The target is an Hpt domain-containing protein from an unclassified Thauera, and its site poses a problem of mixed chemistry. Its helices display greasy side chains such as I28, V31 and F69 alongside polar ones such as D17, H60 and Q68. A binder must cover the first kind while giving the second hydrogen-bonding partners to replace the water it displaces.

Target sequence: MAYDKPAHFDPEPLLDDLRGNAGVLASILAVYGPWHADTVSRLRASAAGTDSDATRRLAHTICGALSQFHARQAVALGRALESHCRDNPAGAARTAELIDALIIELEALKSEIEAYVEHHKT

Starting design, a 94-residue minibinder: GDRFELHIILRNHDGDRVEVDDKKIKVKYDPDKNEFDIEFEPDDDDDDDDDYSFLFYFRHRDPDGKEINVVVNIFEQIPPDDGKRFRVKVPAQN

Here is the predicted structure of the unmutated complex.
Amino acid sequence: MAYDKPAHFDPEPLLDDLRGNAGVLASILAVYGPWHADTVSRLRASAAGTDSDATRRLAHTICGALSQFHARQAVALGRALESHCRDNPAGAARTAELIDALIIELEALKSEIEAYVEHHKT
Amino acid sequence: GDRFELHIILRNHDGDRVEVDDKKIKVKYDPDKNEFDIEFEPDDDDDDDDDYSFLFYFRHRDPDGKEINVVVNIFEQIPPDDGKRFRVKVPAQN
């Protein structure tokens, strides 16, 4: 076991669901790149806007998508953003802070997923 | 032609896998639209059914049954309008 386990997601539960099929796992994880680009773009647009319910729905979608990878840090930030938008829809400064934190985590996750996919390339 | 097998991985809000069976998930193919209509029926006492996470993927096989690839066509995590229905298009063939 020469490789380090990822810190920002856990591939093992999904790999178990796929009955150990690493090729299928790699194909699924490869979707993250395009998804990440679109999602970060949407988050930035959301930070510039005033529609807190749209931001809440985006955060909800992010949590659902990333729970499949057990990306606990990103999911926790998404949940915090979702709760804030629900409970304090006028709190734009806090919304922007949470979006910034989430984008930083999504970038760290992107780097780790790309490294994982490259390491397990077949 | 080629065959596409739809697969569903369902997780609850804690991230635990939930078994996909015919009592919780109803799947119907619509040949006119070439898509699957999926209806999710959560437990009656589950107030947070929009907290489930769905991963849909297709295993793509040639006419002889050999697997060609896996297509993750829907990474759709927005709750449906009625909270319980999804439409998943079969991937286009080349």

The structures and binding outcomes described here are all predictions from computation, and none has been measured.

The starting binder meets the target with strands 1, 4 and 5 and nearby loops. Every mutation is in the binder, and each mutant is built on and compared with the incumbent, the best design so far. Mutations arrive together, so any account of what one alone does is an inference.

The first mutant carries F54I, R59N and H60E, all in strand 4, and is predicted to leave binding about the same. Position 54 grazes target Q68 as either residue. Asparagine gives up the light touch of R59 on target N21 and V24, and binder position 60 has no lasting contact before or after. Little is at stake in these contacts, and the incumbent stays.

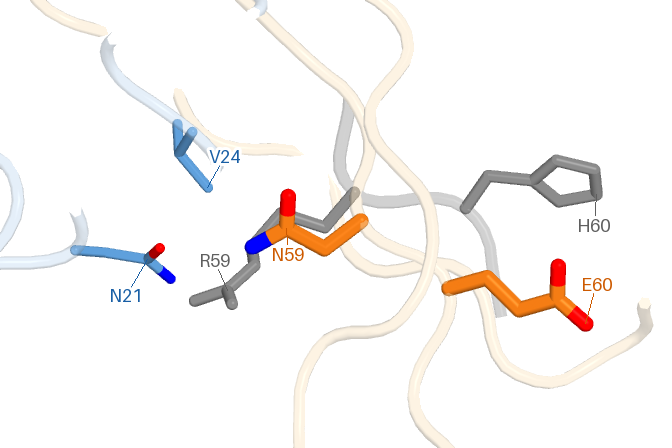
R59N and H60E with target N21 and V24; close-ups show old side chains in gray, new ones in orange and target residues in blue. These views use one predicted model apiece and draw its polar contacts as dashes; the text counts only contacts that most of the models share.

Combining I9M, R11E and R59F is predicted to weaken binding greatly. In strand 1, I9 hydrogen-bonds to target Q68 through its backbone, while R11 bonds to and packs against Q68 and forms a salt bridge with target D17. Glutamate would face that aspartate with a like charge, a plausible cause. The mutant cannot be placed reliably on the target, so its new contacts are unknown, and it is discarded.

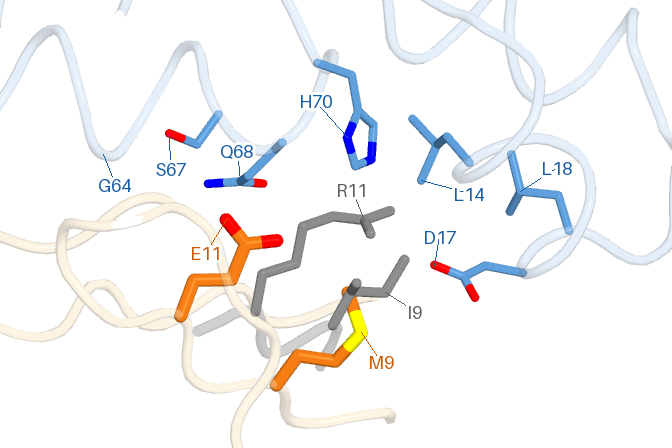
R11E and I9M with target L14, D17, Q68 and H70.

With D50N, F54L and F75E, binding is predicted to weaken, and no dependable complex emerges. The loop residue D50 lies against target H60 and bonds to it through the backbone, which asparagine could also do. F75, in strand 5, rests on target W35, A65 and F69. Burying a carboxylate there would cost it its water with no compensating charge, making F75E the likeliest culprit.

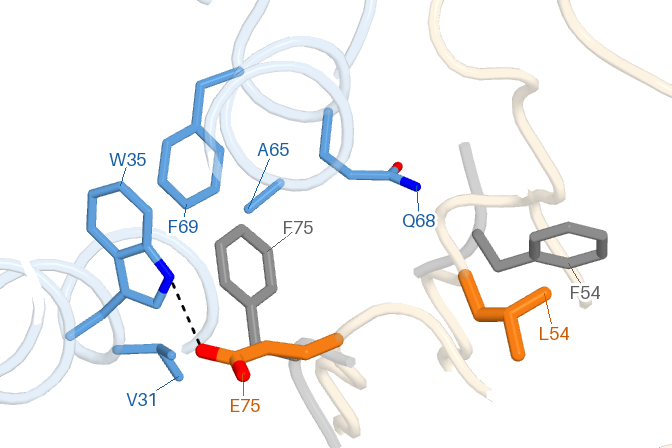
F75E and F54L with target W35, A65, Q68 and F69.

A large predicted weakening follows from R11E, F75L and Q77W. The charge reversal facing target D17 recurs, and tryptophan adds bulk where the loop residue Q77 meets target T61. Leucine at least keeps position 75 nonpolar. With the binding geometry unresolved, the effects cannot be separated.

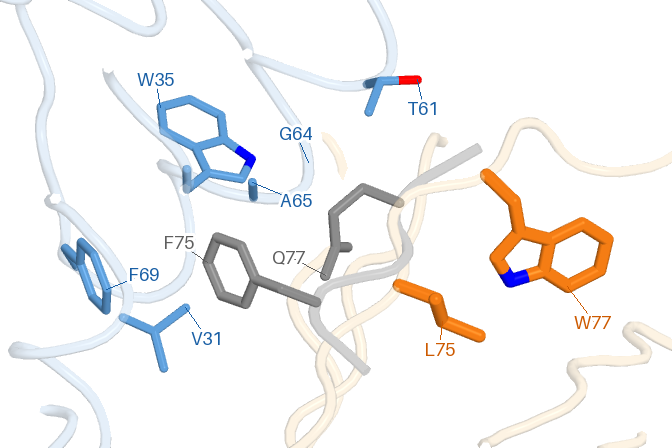
F75L and Q77W, laid onto the earlier design's pose, with target W35, T61, A65 and F69.

R11E together with R17K and I78L is also predicted to weaken binding sharply, leaving the binder's position uncertain. The loop residue R17 makes its own salt bridge to target D17, and lysine preserves the necessary charge. I78 has no persistent contact to lose. Suspicion again falls on the acid at position 11.

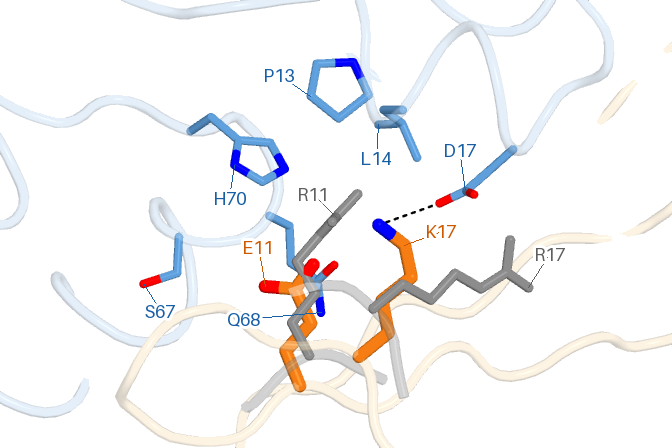
R11E and R17K with target P13, D17 and Q68.

The next mutant, I9L, G15K and Y57L, is predicted to weaken binding severely and yields no trustworthy pose. Y57 of strand 4 packs against target L18, and G15 sits in a loop skimming target H70. Glycine permits tight approaches and backbone angles that lysine may not, though the contacts do not settle which mutation matters.

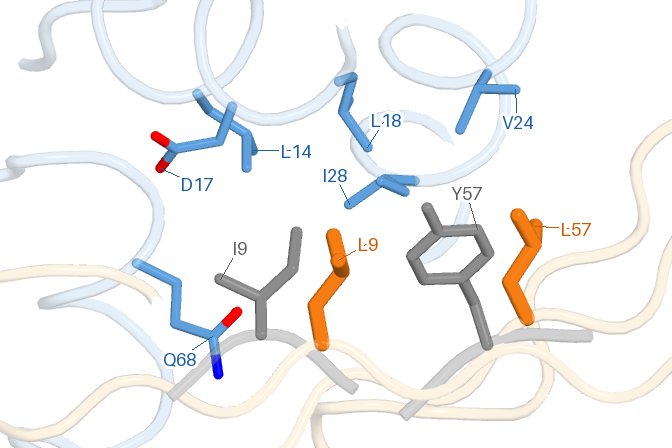
Y57L and I9L with target L14, L18, I28 and Q68.

For I9K, L55F and V72I, the prediction is much weaker binding, without a credible docking arrangement. L55 in strand 4 lies against target I28 and Q68, and V72 in strand 5 against target I28 and V31. Enlarging both may overfill the space around I28, while lysine brings a charge to a formerly nonpolar position.

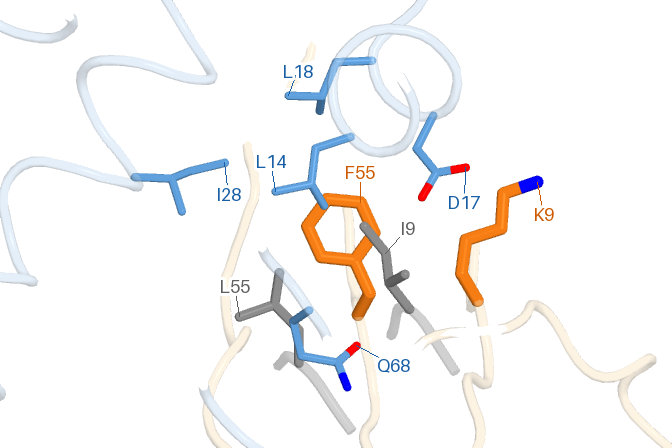
L55F and I9K with target L14, D17, I28 and Q68.

F75L, E76G and Q77A together are predicted to strengthen binding. Leucine gives up the phenylalanine's contact with target W35, keeps A65 and F69, and adds Q68. Glycine brushes target G64 and A65, where E76 had no regular partner. Alanine exchanges packing on target T61 for a light touch across H60, T61, G64 and A65. Smaller residues may let this segment settle closer to the helix. The mutant becomes the incumbent, and its tolerance of F75L suggests that the earlier loss came from R11E or Q77W.

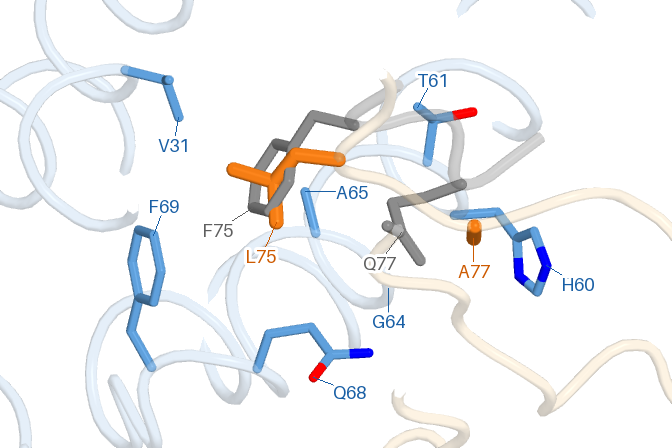
F75L and Q77A with target H60, T61, A65, Q68 and F69.

Adding G15Y, R59E and A77V is predicted to weaken binding heavily. In the incumbent, G15 just reaches target S67 and H70, and R59 and A77 also touch only lightly. A light contact need not mean spare room: an aromatic ring at 15 or a branched side chain at 77 could crowd the surface. No reliable pose is available to check this.

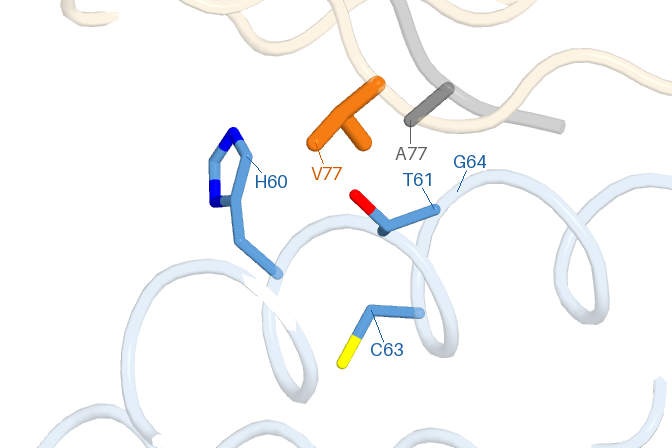
A77V with target H60, T61, C63 and G64.

Predicted binding weakens greatly with R11M, G15A and L55F, and the mode of binding becomes unclear. R11 now hydrogen-bonds to target H70 as well as Q68, besides pairing with D17. Methionine is long but offers neither the charge nor the donors. Phenylalanine may also fit poorly where L55 meets target L14, I28 and Q68.

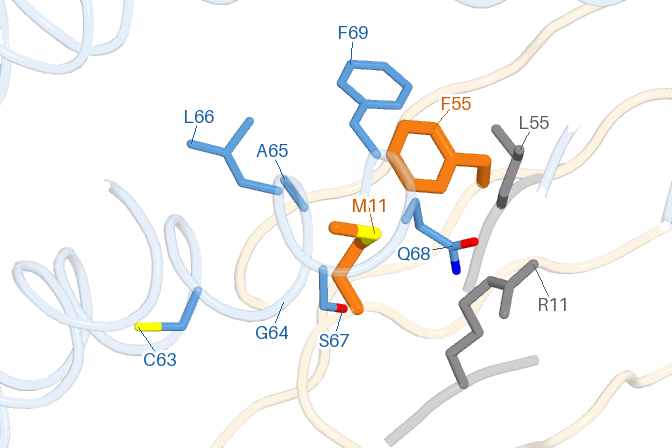
R11M and L55F, laid onto the earlier design's pose, with target G64, S67, Q68 and F69.

The mutations R11K, R17K and A77H are predicted to weaken binding by a wide margin, with no well-defined complex. Both lysines keep the positive charge facing target D17, but a single amine cannot easily reach several partners as the flat guanidinium of R11 does. Alternatively, histidine may be too large beside target T61 and G64.

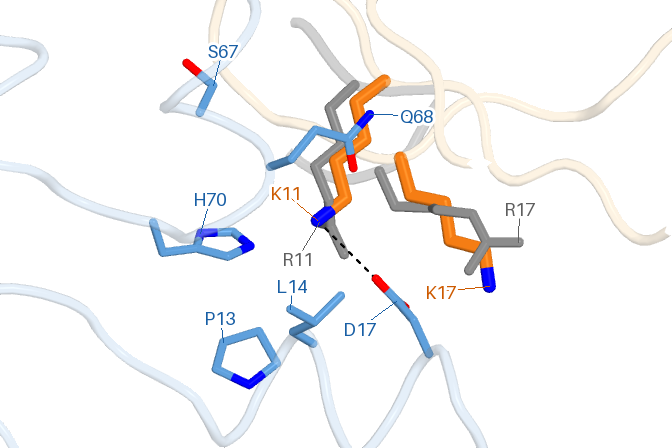
R11K and R17K with target D17, Q68 and H70.

I9T, H13I and F54T give a steep predicted weakening and an uncertain placement. The loop residue H13 packs on target C63 and bonds through its backbone to target R79. Backbone bonds, here and at I9, can survive substitution, but only if the chain holds its shape. Isoleucine's branching might disturb this loop.

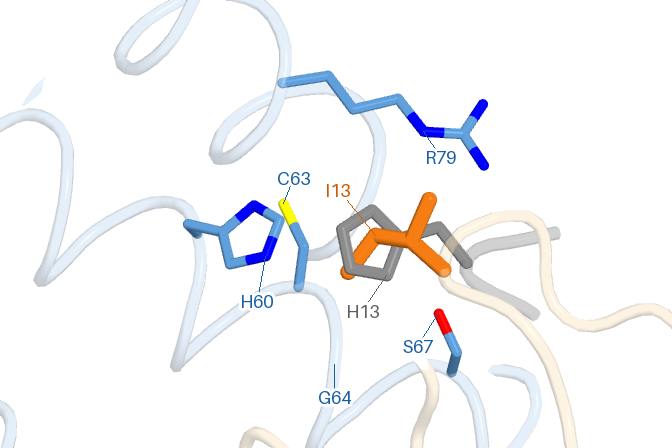
H13I with target H60, C63 and R79.

Binding is predicted to weaken drastically under D50E, L55R and A77G, and no convincing pose is found. Arginine would put a charge where L55 packs on target L14 and I28, the most evident mismatch. Glutamate lengthens the residue lying against target H60, and glycine removes the methyl group near target T61.

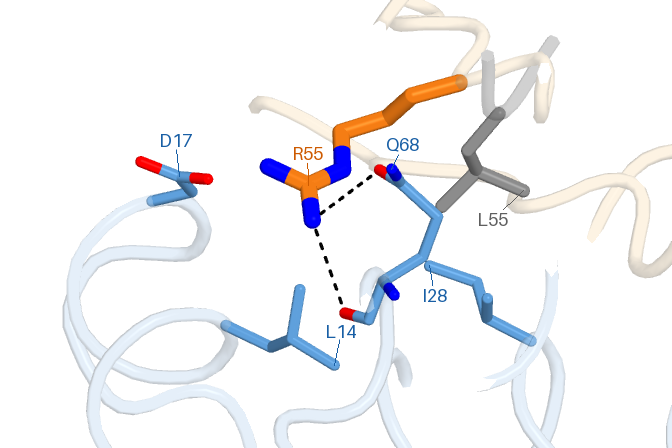
L55R with target L14, D17, I28 and Q68.

A mutant bearing H13S, R59N and A77D is predicted to weaken binding substantially; its contacts cannot be read with confidence. R59N was tolerated in the first mutant, which points toward the other mutations. Serine lacks the ring that covers target C63, and aspartate places a charge close against target T61, G64 and A65.

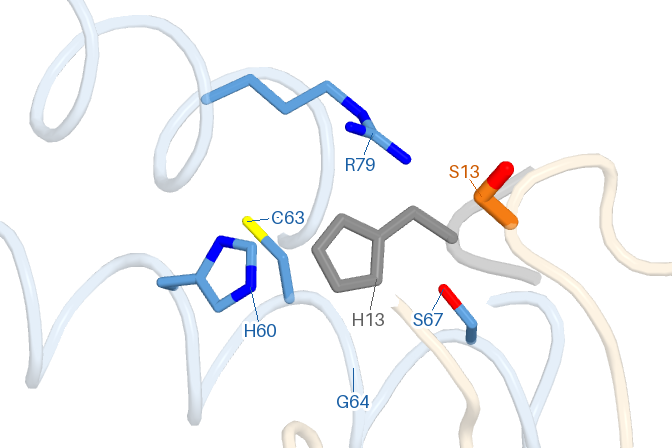
H13S with target H60, C63 and R79.

F54A, Y57V and R59V, all in strand 4, are predicted to strengthen binding greatly. Alanine still grazes target Q68. V57 keeps the tyrosine's packing on target I28 but loses L18, and V59 brushes target V24 without reaching N21. The gains appear elsewhere: H13 hydrogen-bonds to target H60, V72 packs on target S27, and I74 on target V31. Meanwhile R17 stops packing on target D17, and L75 on target Q68. Trimming the strand, with valines that suit a β conformation, may let the sheet seat better. This mutant takes over as the incumbent.

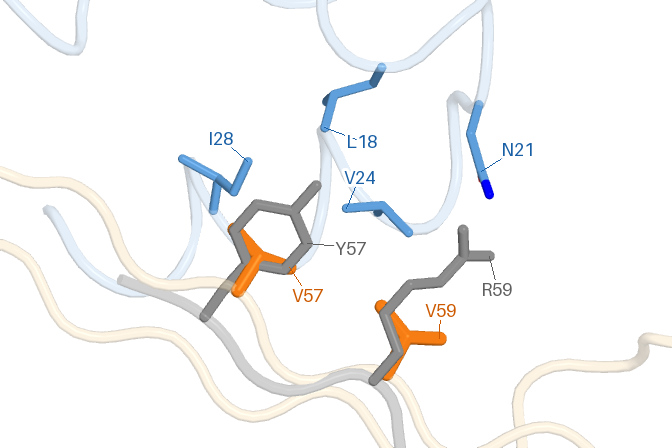
Y57V and R59V with target L18, N21, V24 and I28.

R17K, E67I and I74L produce essentially no change in predicted binding. Lysine maintains the salt bridge to target D17, which suggests that R17K was not the main trouble in earlier mutants. In strand 5, L74 keeps the isoleucine's contacts with target V31, A65 and F69 and adds W35 and Q68. The loop residue at 67, however, trades a hydrogen bond to target N21 for a faint touch on V24. Gain and loss may cancel, and the incumbent is retained.

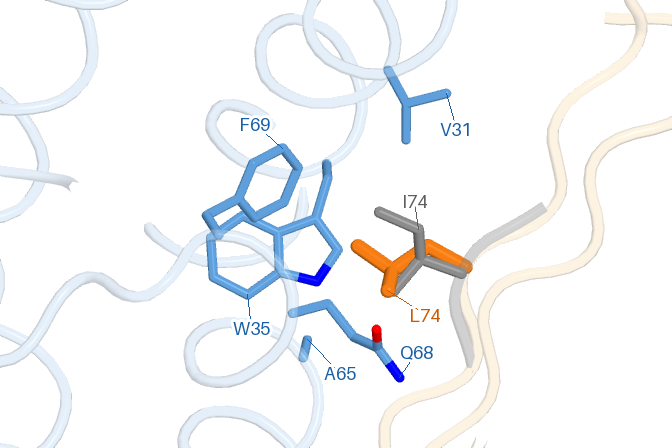
I74L with target V31, W35, A65, Q68 and F69.

G15V, L55M and V70I are predicted to weaken binding markedly, leaving no secure pose. G15 skims target S67 and R79, L55 packs on target I28 and Q68, and V70 of strand 5 on target S27. All the replacements are nonpolar, so the difficulty is probably one of shape or size. The mutant is dropped.

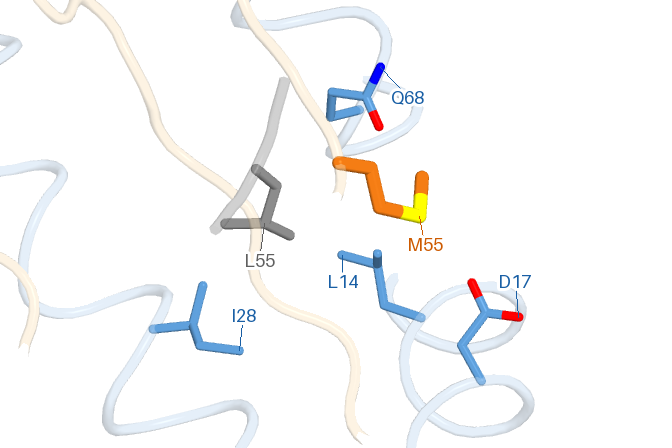
L55M with target L14, D17, I28 and Q68.

The best design overall therefore carries F54A, Y57V, R59V, F75L, E76G and Q77A. It is predicted to bind far more strongly than the start, through a confidently modelled interface.

Final design: GDRFELHIILRNHDGDRVEVDDKKIKVKYDPDKNEFDIEFEPDDDDDDDDDYSALFVFVHRDPDGKEINVVVNILGAIPPDDGKRFRVKVPAQN

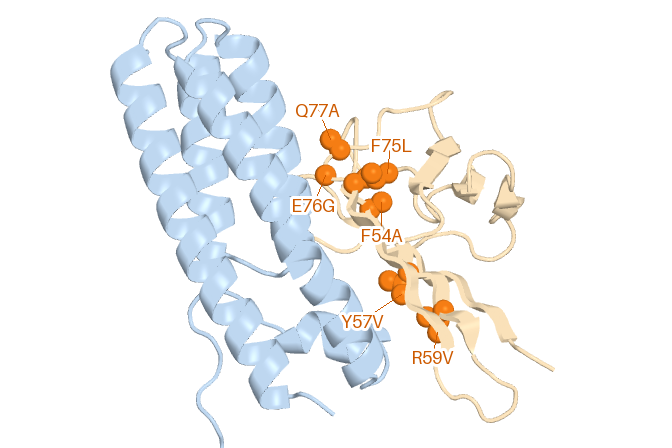
The whole final complex, with the target in pale blue, the binder in pale orange and side chains that differ from the start as orange spheres.

For the polar part of this site, the predictions favor arginine at binder position 11, reaching target D17, Q68 and H70, and arginine or lysine at 17, also paired with D17. They favor histidine at 13, bonding to target H60 and R79. In the best design, I9 and S53 also hydrogen-bond to target Q68, D51 to target H60, and E67 to target N21.

For the greasy part, they favor modest aliphatic side chains: L55, V57 and V72 over target I28, V70 on target S27, and isoleucine or leucine at 74 against target V31, A65 and F69. Small residues at 54, 59, 76 and 77, with leucine at 75, accompany the predicted gains.

The things to avoid are an acid facing target D17, a charge in the nonpolar patch, and bulk at binder positions 15 and 77. Every mutant that replaces I9, R11, H13, G15 or L55 is predicted to bind more weakly, though none of those mutations is tested alone.